# Side-chain changes in an antibody Fv against a Bacillaceae post-transcriptional regulator

The target was a post-transcriptional regulator from Bacillaceae, possibly a single domain of it: MNHFKDQWIKYKISELHPKDITHYGSLYGIDVSHEEAVALLHLVKTNQWSLDDKDSLLHLLHNAKKAVTPKTYQLLEKLFHEYIR

The starting Fv, numbered sequentially along each chain: VH: EVQLLESGGGLVQPGGSLRLSCAASGFTISDFYMSWVRQAPGKGLEWVSSISLMGGRTYYADSVKGRFTISRDNSKNTLYLQMNSLRAEDTAVYYCARIGLLLISSDNNQSVWGQGTTVTVSS VL: QAVLTQPASLSASPGASASLTCTLRSGISLSWIMLYWYQQKPGSPPQYLLRYFFELLKQQGSGVPSRFSGSKDASANAGILLISGLQSEDEADYYCMIFHGYRQVFGGGTKLTVL

Every structure and outcome here reflects a computational prediction of the interface, not a laboratory measurement.

## The heavy-chain loops, CDR-L2 and CDR-L3

The design bearing VH M54T was predicted to fall far short of its parent, the starting Fv. In CDR-H2, Met54 had rested against target Ile30, Gln74 and Leu75 while its backbone hydrogen-bonded to that of target Tyr28. With threonine, the complex could not be modelled reliably. A short, polar side chain probably could not fill this largely nonpolar site.

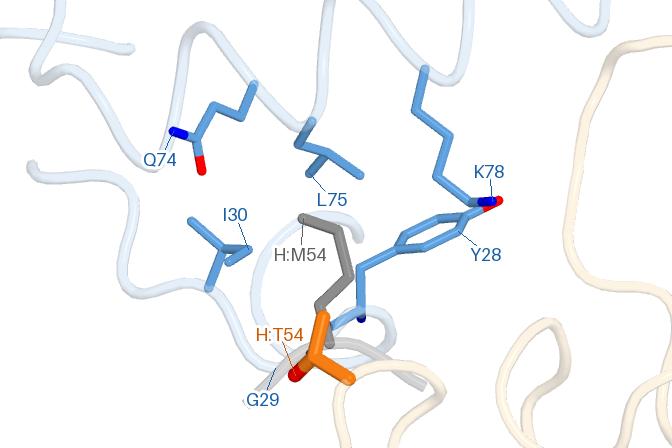
VH M54T, with the old side chain in gray, the new in orange, and target residues including Tyr28, Ile30 and Leu75 in blue. The close-ups each come from a single predicted structure, whose polar contacts are dashed; the text goes by what most predictions agree on, which may be fewer bonds.

Checked in silico, VH L101H looked like a downgrade. In CDR-H3, Leu101 had touched target Leu27 and Tyr28, with a backbone hydrogen bond to the latter. Histidine kept only the packing against Tyr28, suggesting that a polar ring suited this hydrophobic patch less well.

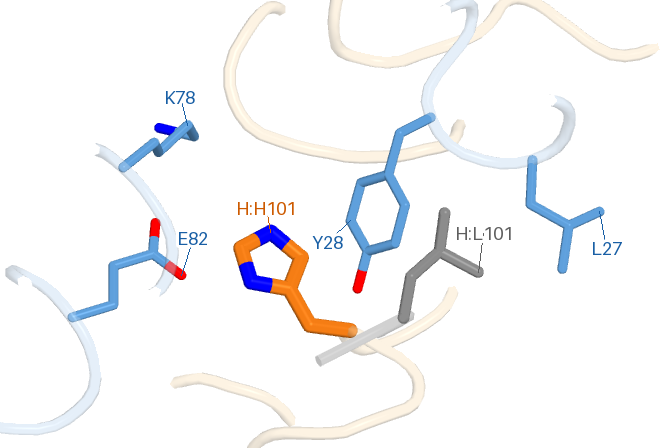
VH L101H beside target Leu27, Tyr28, Lys78 and Glu82.

The design with VL L56V/F99W was expected to bind less well than the parent. VL Leu56 had reached target Lys5, Trp8 and Ile9, whereas the shorter valine reached only Lys5. VL Trp99 met target Leu27 as phenylalanine had, and VL Phe53 lost contact with target Tyr24. Reduced packing was a plausible cause, although neither change was tested alone.

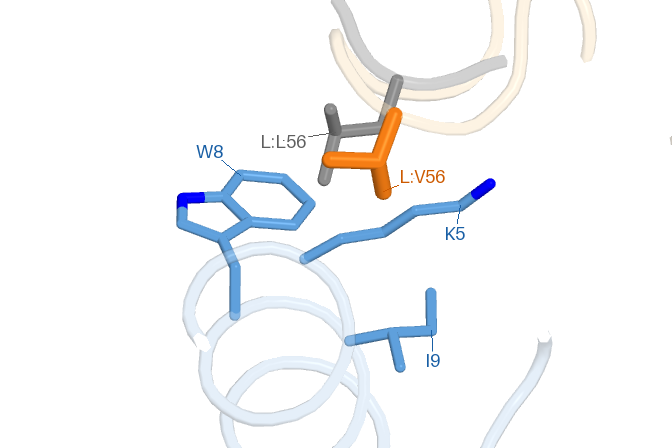
VL L56V beside target Lys5, Trp8 and Ile9.

The design bearing VH G100P and VL F54S underperformed the parent by a wide predicted margin. VH Gly100 had made no steady target contact, while VL Phe54 had covered target Trp8 and Ile9. Losing that aromatic cover may have mattered, but no dependable structure emerged and the two effects could not be separated. The starting Fv remained the parent.

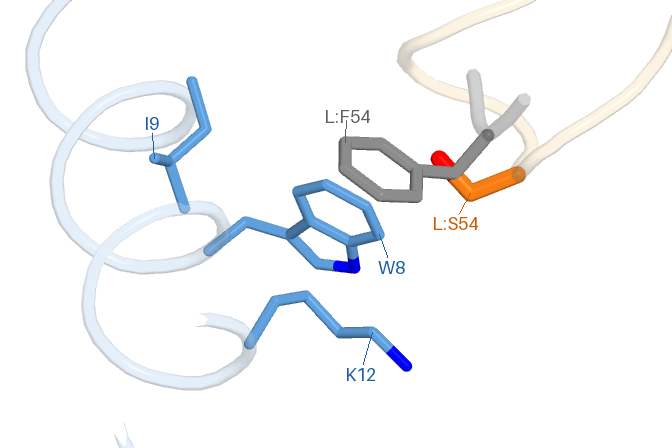
VL F54S beside target Trp8, Ile9 and Lys12.

## CDR-H2 and CDR-L1

In silico, VH R57K looked like an upgrade, and this design became the parent. Like arginine, lysine lay against target Gly29 and paired its positive charge with target Asp31. Elsewhere, VL Leu56 lost its contact with target Ile9. These contacts did not explain the gain.

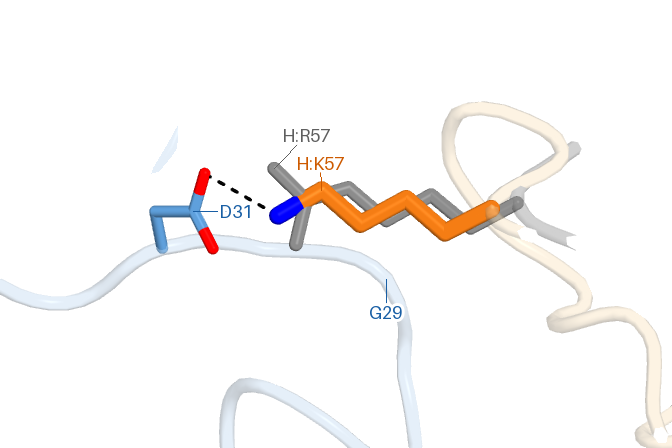
VH R57K beside target Gly29 and Asp31.

The design with VH S52T and VL W32T was predicted to outbind the parent and was carried forward. VH Ser52 had only grazed target Leu27, Tyr28 and Gly29, whereas threonine, with its extra methyl group, packed against them. In CDR-L1, Thr32 gave up tryptophan's contacts with target Lys12 and Ile13, kept those with Glu15, Leu16 and Tyr24, and added a hydrogen bond to target Asp20. This comparison alone could not assign the credit.

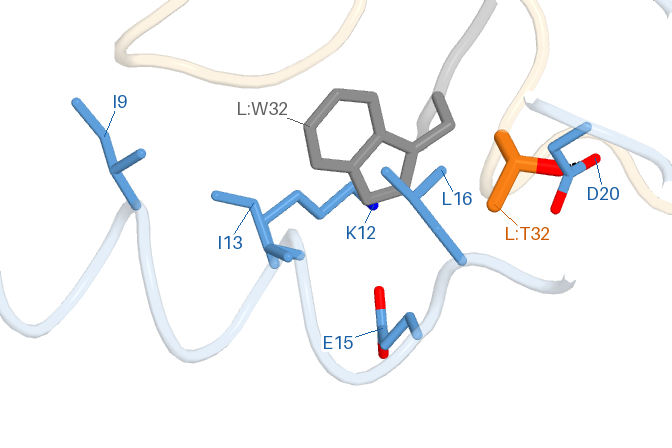
VL W32T among target Lys12, Ile13, Glu15, Leu16 and Asp20.

The design bearing VH G100P and VL T32W/I33T outperformed the parent in the prediction and replaced it. The restored VL Trp32 again lay against target Lys12 and hydrogen-bonded to its backbone, while VL Ser31 gained hydrogen bonds to target Lys12 and Glu15. Like their predecessors, VH Pro100 made no lasting contact and VL Thr33 only brushed target Tyr24. Proline was thus acceptable here, which cast suspicion on VL F54S in the earlier pairing.

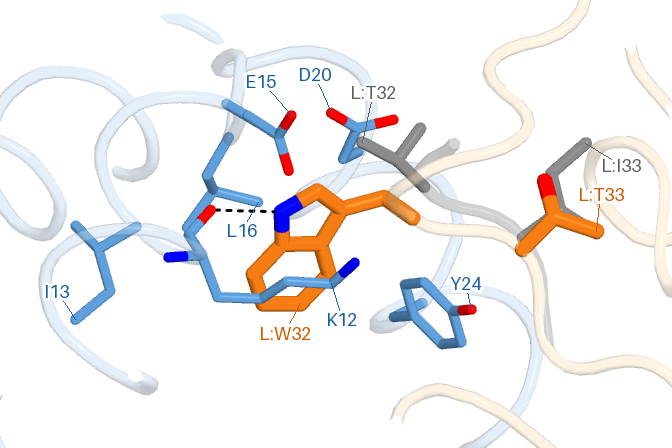
VL T32W/I33T near target Lys12, Glu15, Leu16, Asp20 and Tyr24.

## CDR-H3 and the light-chain contacts

When modelled, VH L101F/L102M/I104Y looked about even with the parent, which was retained. VH Phe101 added target Tyr24 to leucine's contacts with Leu27 and Tyr28. VH Met102 packed against target Tyr28 in place of a backbone hydrogen bond, and VH Tyr104 met target Glu82 where isoleucine had met Tyr83. The loop seemed to tolerate this set of largely hydrophobic replacements without net benefit.

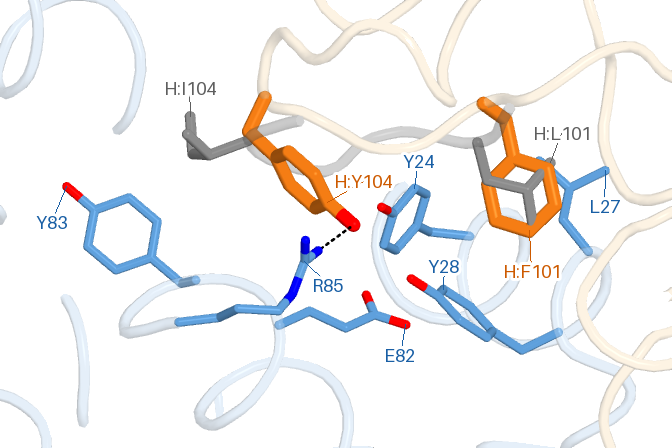
VH L101F/I104Y near target Tyr24, Leu27, Tyr28, Glu82 and Tyr83.

The design with VL S31G/L56V trailed the parent in predicted binding. VL Ser31 had hydrogen-bonded to target Lys12 and Glu15, but glycine, lacking a side chain, held neither. VL Val56 kept target Lys5 and lost Trp8. Both designs containing this valine had now fared worse, though each carried another change.

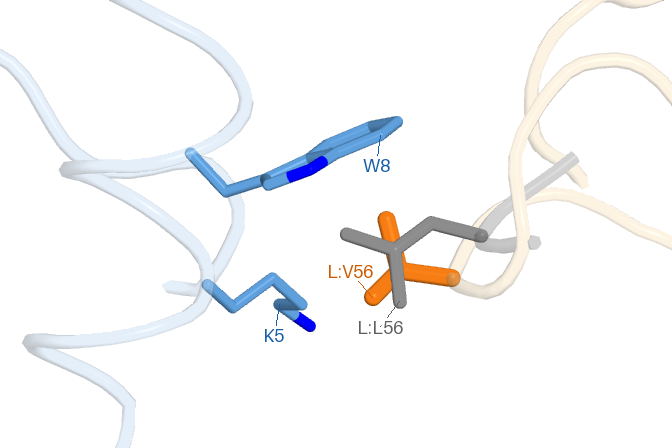
VL L56V beside target Lys5 and Trp8.

The design bearing VL W32T alone was computed to underperform the parent. Threonine retained packing with target Glu15 and Leu16 but lost tryptophan's contacts with Lys12, Asp20 and Tyr24. The broad indole, which can also donate a hydrogen bond, probably spanned this surface better. By inference, the earlier gain from pairing this change with VH S52T owed more to the heavy chain, although the background differed.

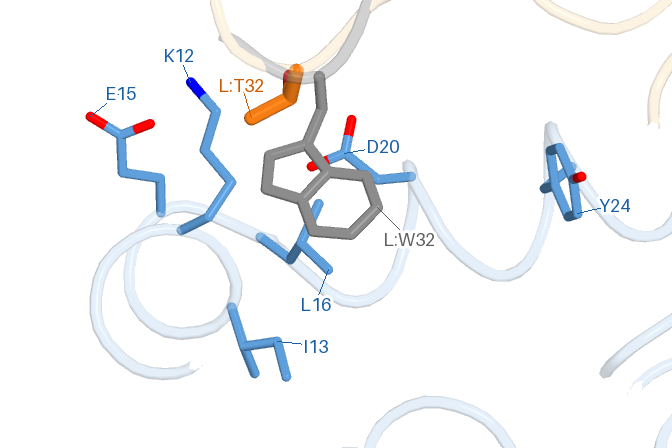
VL W32T among target Lys12, Glu15, Leu16, Asp20 and Tyr24.

## The loops around target Leu27 and Tyr28

Checked computationally, VH Y33W looked like a large downgrade. Both rings at this CDR-H1 position contacted target Leu27. However, VH Met54 lost its packing against target Tyr28 and VL Ser31 its hydrogen bonds to target Lys12, while new contacts included a salt bridge from VH Asp31 to target Lys78. The bulkier ring may have shifted how the whole Fv sat.

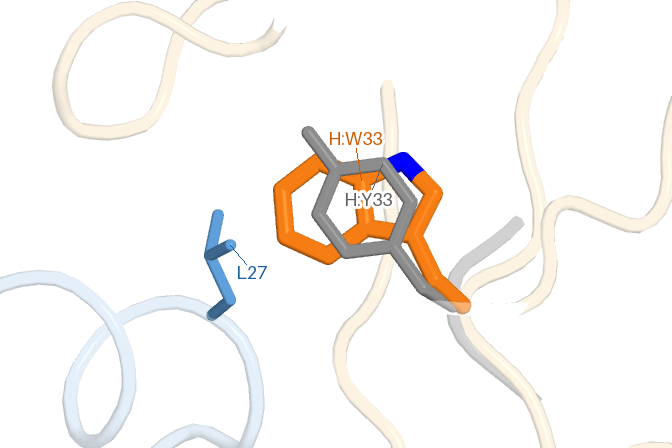
VH Y33W beside target Leu27.

The design with VH L102W and VL W32D was expected to bind far less well than the parent. VH Trp102 lost leucine's backbone hydrogen bond to target Tyr28 and only skimmed that residue and Leu79. Of tryptophan's contacts, VL Asp32 kept just the backbone hydrogen bond to target Tyr24. Its charge was probably unwelcome near target Glu15 and Asp20, though either change could have contributed.

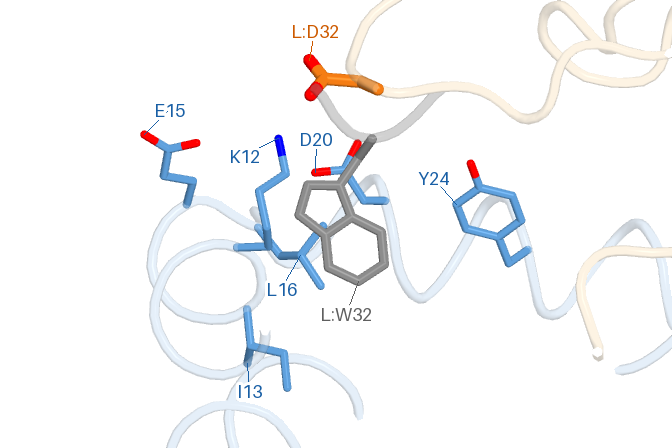
VL W32D among target Lys12, Glu15, Asp20 and Tyr24.

The design bearing VH T52F/K57N and VL S31N fell far below the parent in the prediction, and no trustworthy binding arrangement was found. Phenylalanine may have crowded the place of VH Thr52 against target Leu27, Tyr28 and Gly29. Neutral asparagine could not reproduce the salt bridge from VH Lys57 to target Asp31, and the hydrogen bonds from VL Ser31 to target Lys12 and Glu15 were also at risk. The individual costs remained unknown.

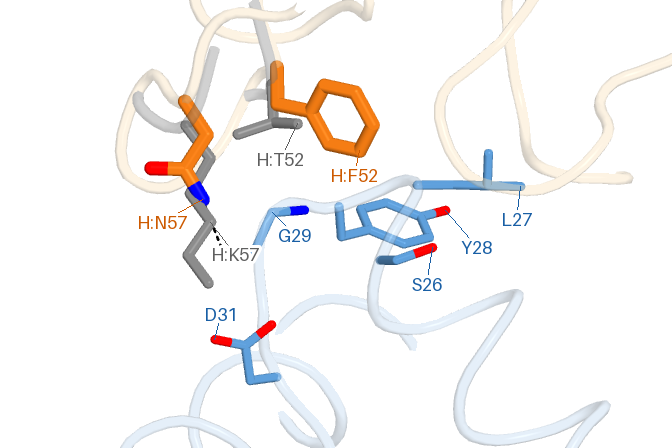
VH T52F/K57N near target Leu27, Tyr28, Gly29 and Asp31.

In silico, VH L101W appeared much worse than the parent. Leucine had fitted against target Leu27 and Tyr28, but the tryptophan design could not be placed with confidence. Given the histidine and phenylalanine results, the site seemed to need a nonpolar side chain smaller than tryptophan.

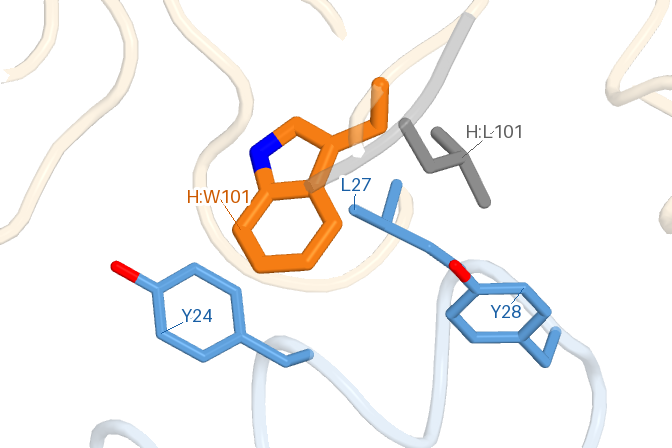
VH L101W beside target Tyr24, Leu27 and Tyr28.

The design with VH M54F and VL M34Q roughly matched the parent in predicted binding and was not adopted. VH Phe54 preserved methionine's contacts with target Tyr28, Ile30, Gln74, Leu75 and Lys78, and added Gly29. VL residue 34 scarcely reached target Tyr24 in either form. Unlike threonine, a large hydrophobic side chain apparently could stand in for VH Met54.

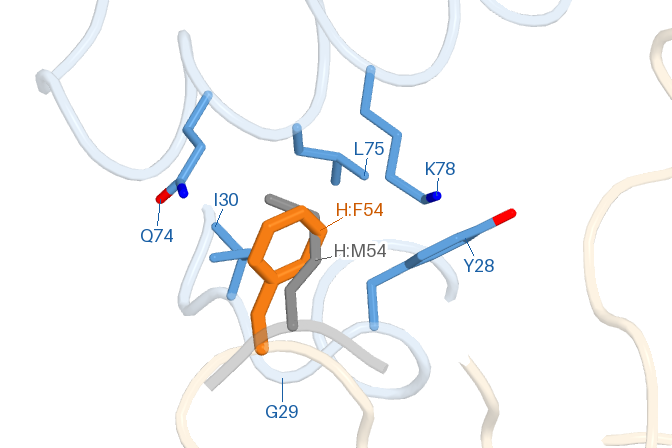
VH M54F among target Tyr28, Ile30, Gln74, Leu75 and Lys78.

The design bearing VH L102R and VL F99D was predicted to underperform the parent badly. VH Arg102 traded the backbone bond to target Tyr28 for a salt bridge with target Glu82. VL Asp99 still touched target Leu27 and gained a backbone hydrogen bond to His23, but VH Thr52 lost target Leu27 and VL Ser31 lost its bonds to target Lys12. Placing charges beside a hydrophobic patch may have cost more than the new polar contacts returned.

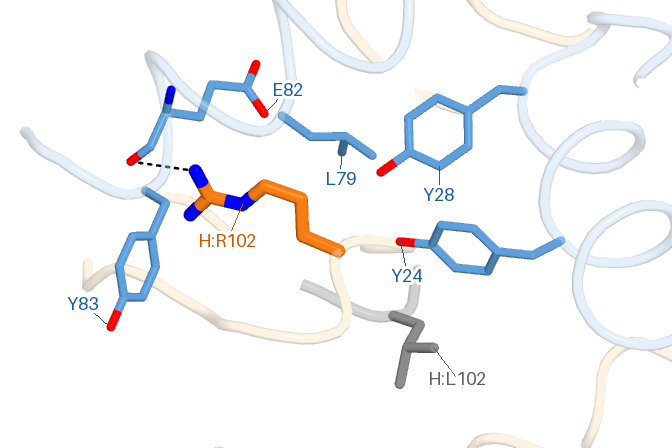
VH L102R near target Tyr28, Leu79, Glu82 and Tyr83.

When modelled, VH L102A looked like a downgrade, so the parent stood. The backbone hydrogen bond to target Tyr28 disappeared, leaving only a glancing contact with target Tyr24. Because alanine has the same backbone groups, leucine's side chain may have helped to position the loop.

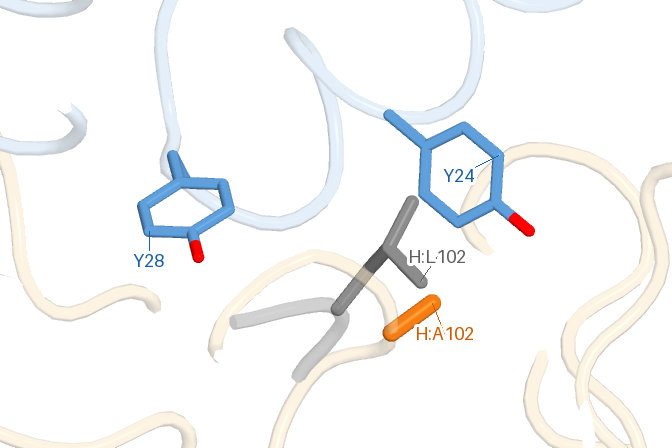
VH L102A beside target Tyr24 and Tyr28.

## The whole interface

The best design carried VH S52T/R57K/G100P and VL I33T. Its interface was modelled with confidence, and it was predicted to be far better than the starting Fv.

Its sequence was: VH: EVQLLESGGGLVQPGGSLRLSCAASGFTISDFYMSWVRQAPGKGLEWVSSITLMGGKTYYADSVKGRFTISRDNSKNTLYLQMNSLRAEDTAVYYCARIPLLLISSDNNQSVWGQGTTVTVSS VL: QAVLTQPASLSASPGASASLTCTLRSGISLSWTMLYWYQQKPGSPPQYLLRYFFELLKQQGSGVPSRFSGSKDASANAGILLISGLQSEDEADYYCMIFHGYRQVFGGGTKLTVL

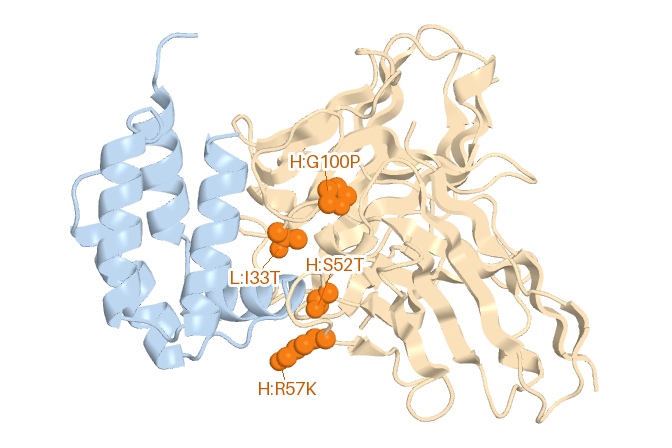
The final complex, with the target in pale blue, the binder in pale orange, and side chains that differ from the start as orange spheres.

The predictions favored a binder that surrounded target Leu27 and Tyr28 with closely fitting side chains: tyrosine at VH 33, threonine at VH 52, leucine or a comparable hydrophobic residue at VH 101 and 102, and phenylalanine at VL 99. Nearby, they favored methionine or phenylalanine at VH 54, and lysine over arginine at VH 57, opposite target Asp31. In the light chain, the preferred design kept Ser31 and Trp32 hydrogen-bonded around target Lys12, with hydrophobic VL Phe54 and Leu56 covering target Trp8.

Single changes argued against tryptophan at VH 33 or 101, histidine at VH 101, alanine at VH 102, and threonine at VH 54 or VL 32. Combined changes argued, less directly, against bulk at VH 52, smaller side chains at VL 31, 54 or 56, and charge at VH 102, VL 32 or VL 99.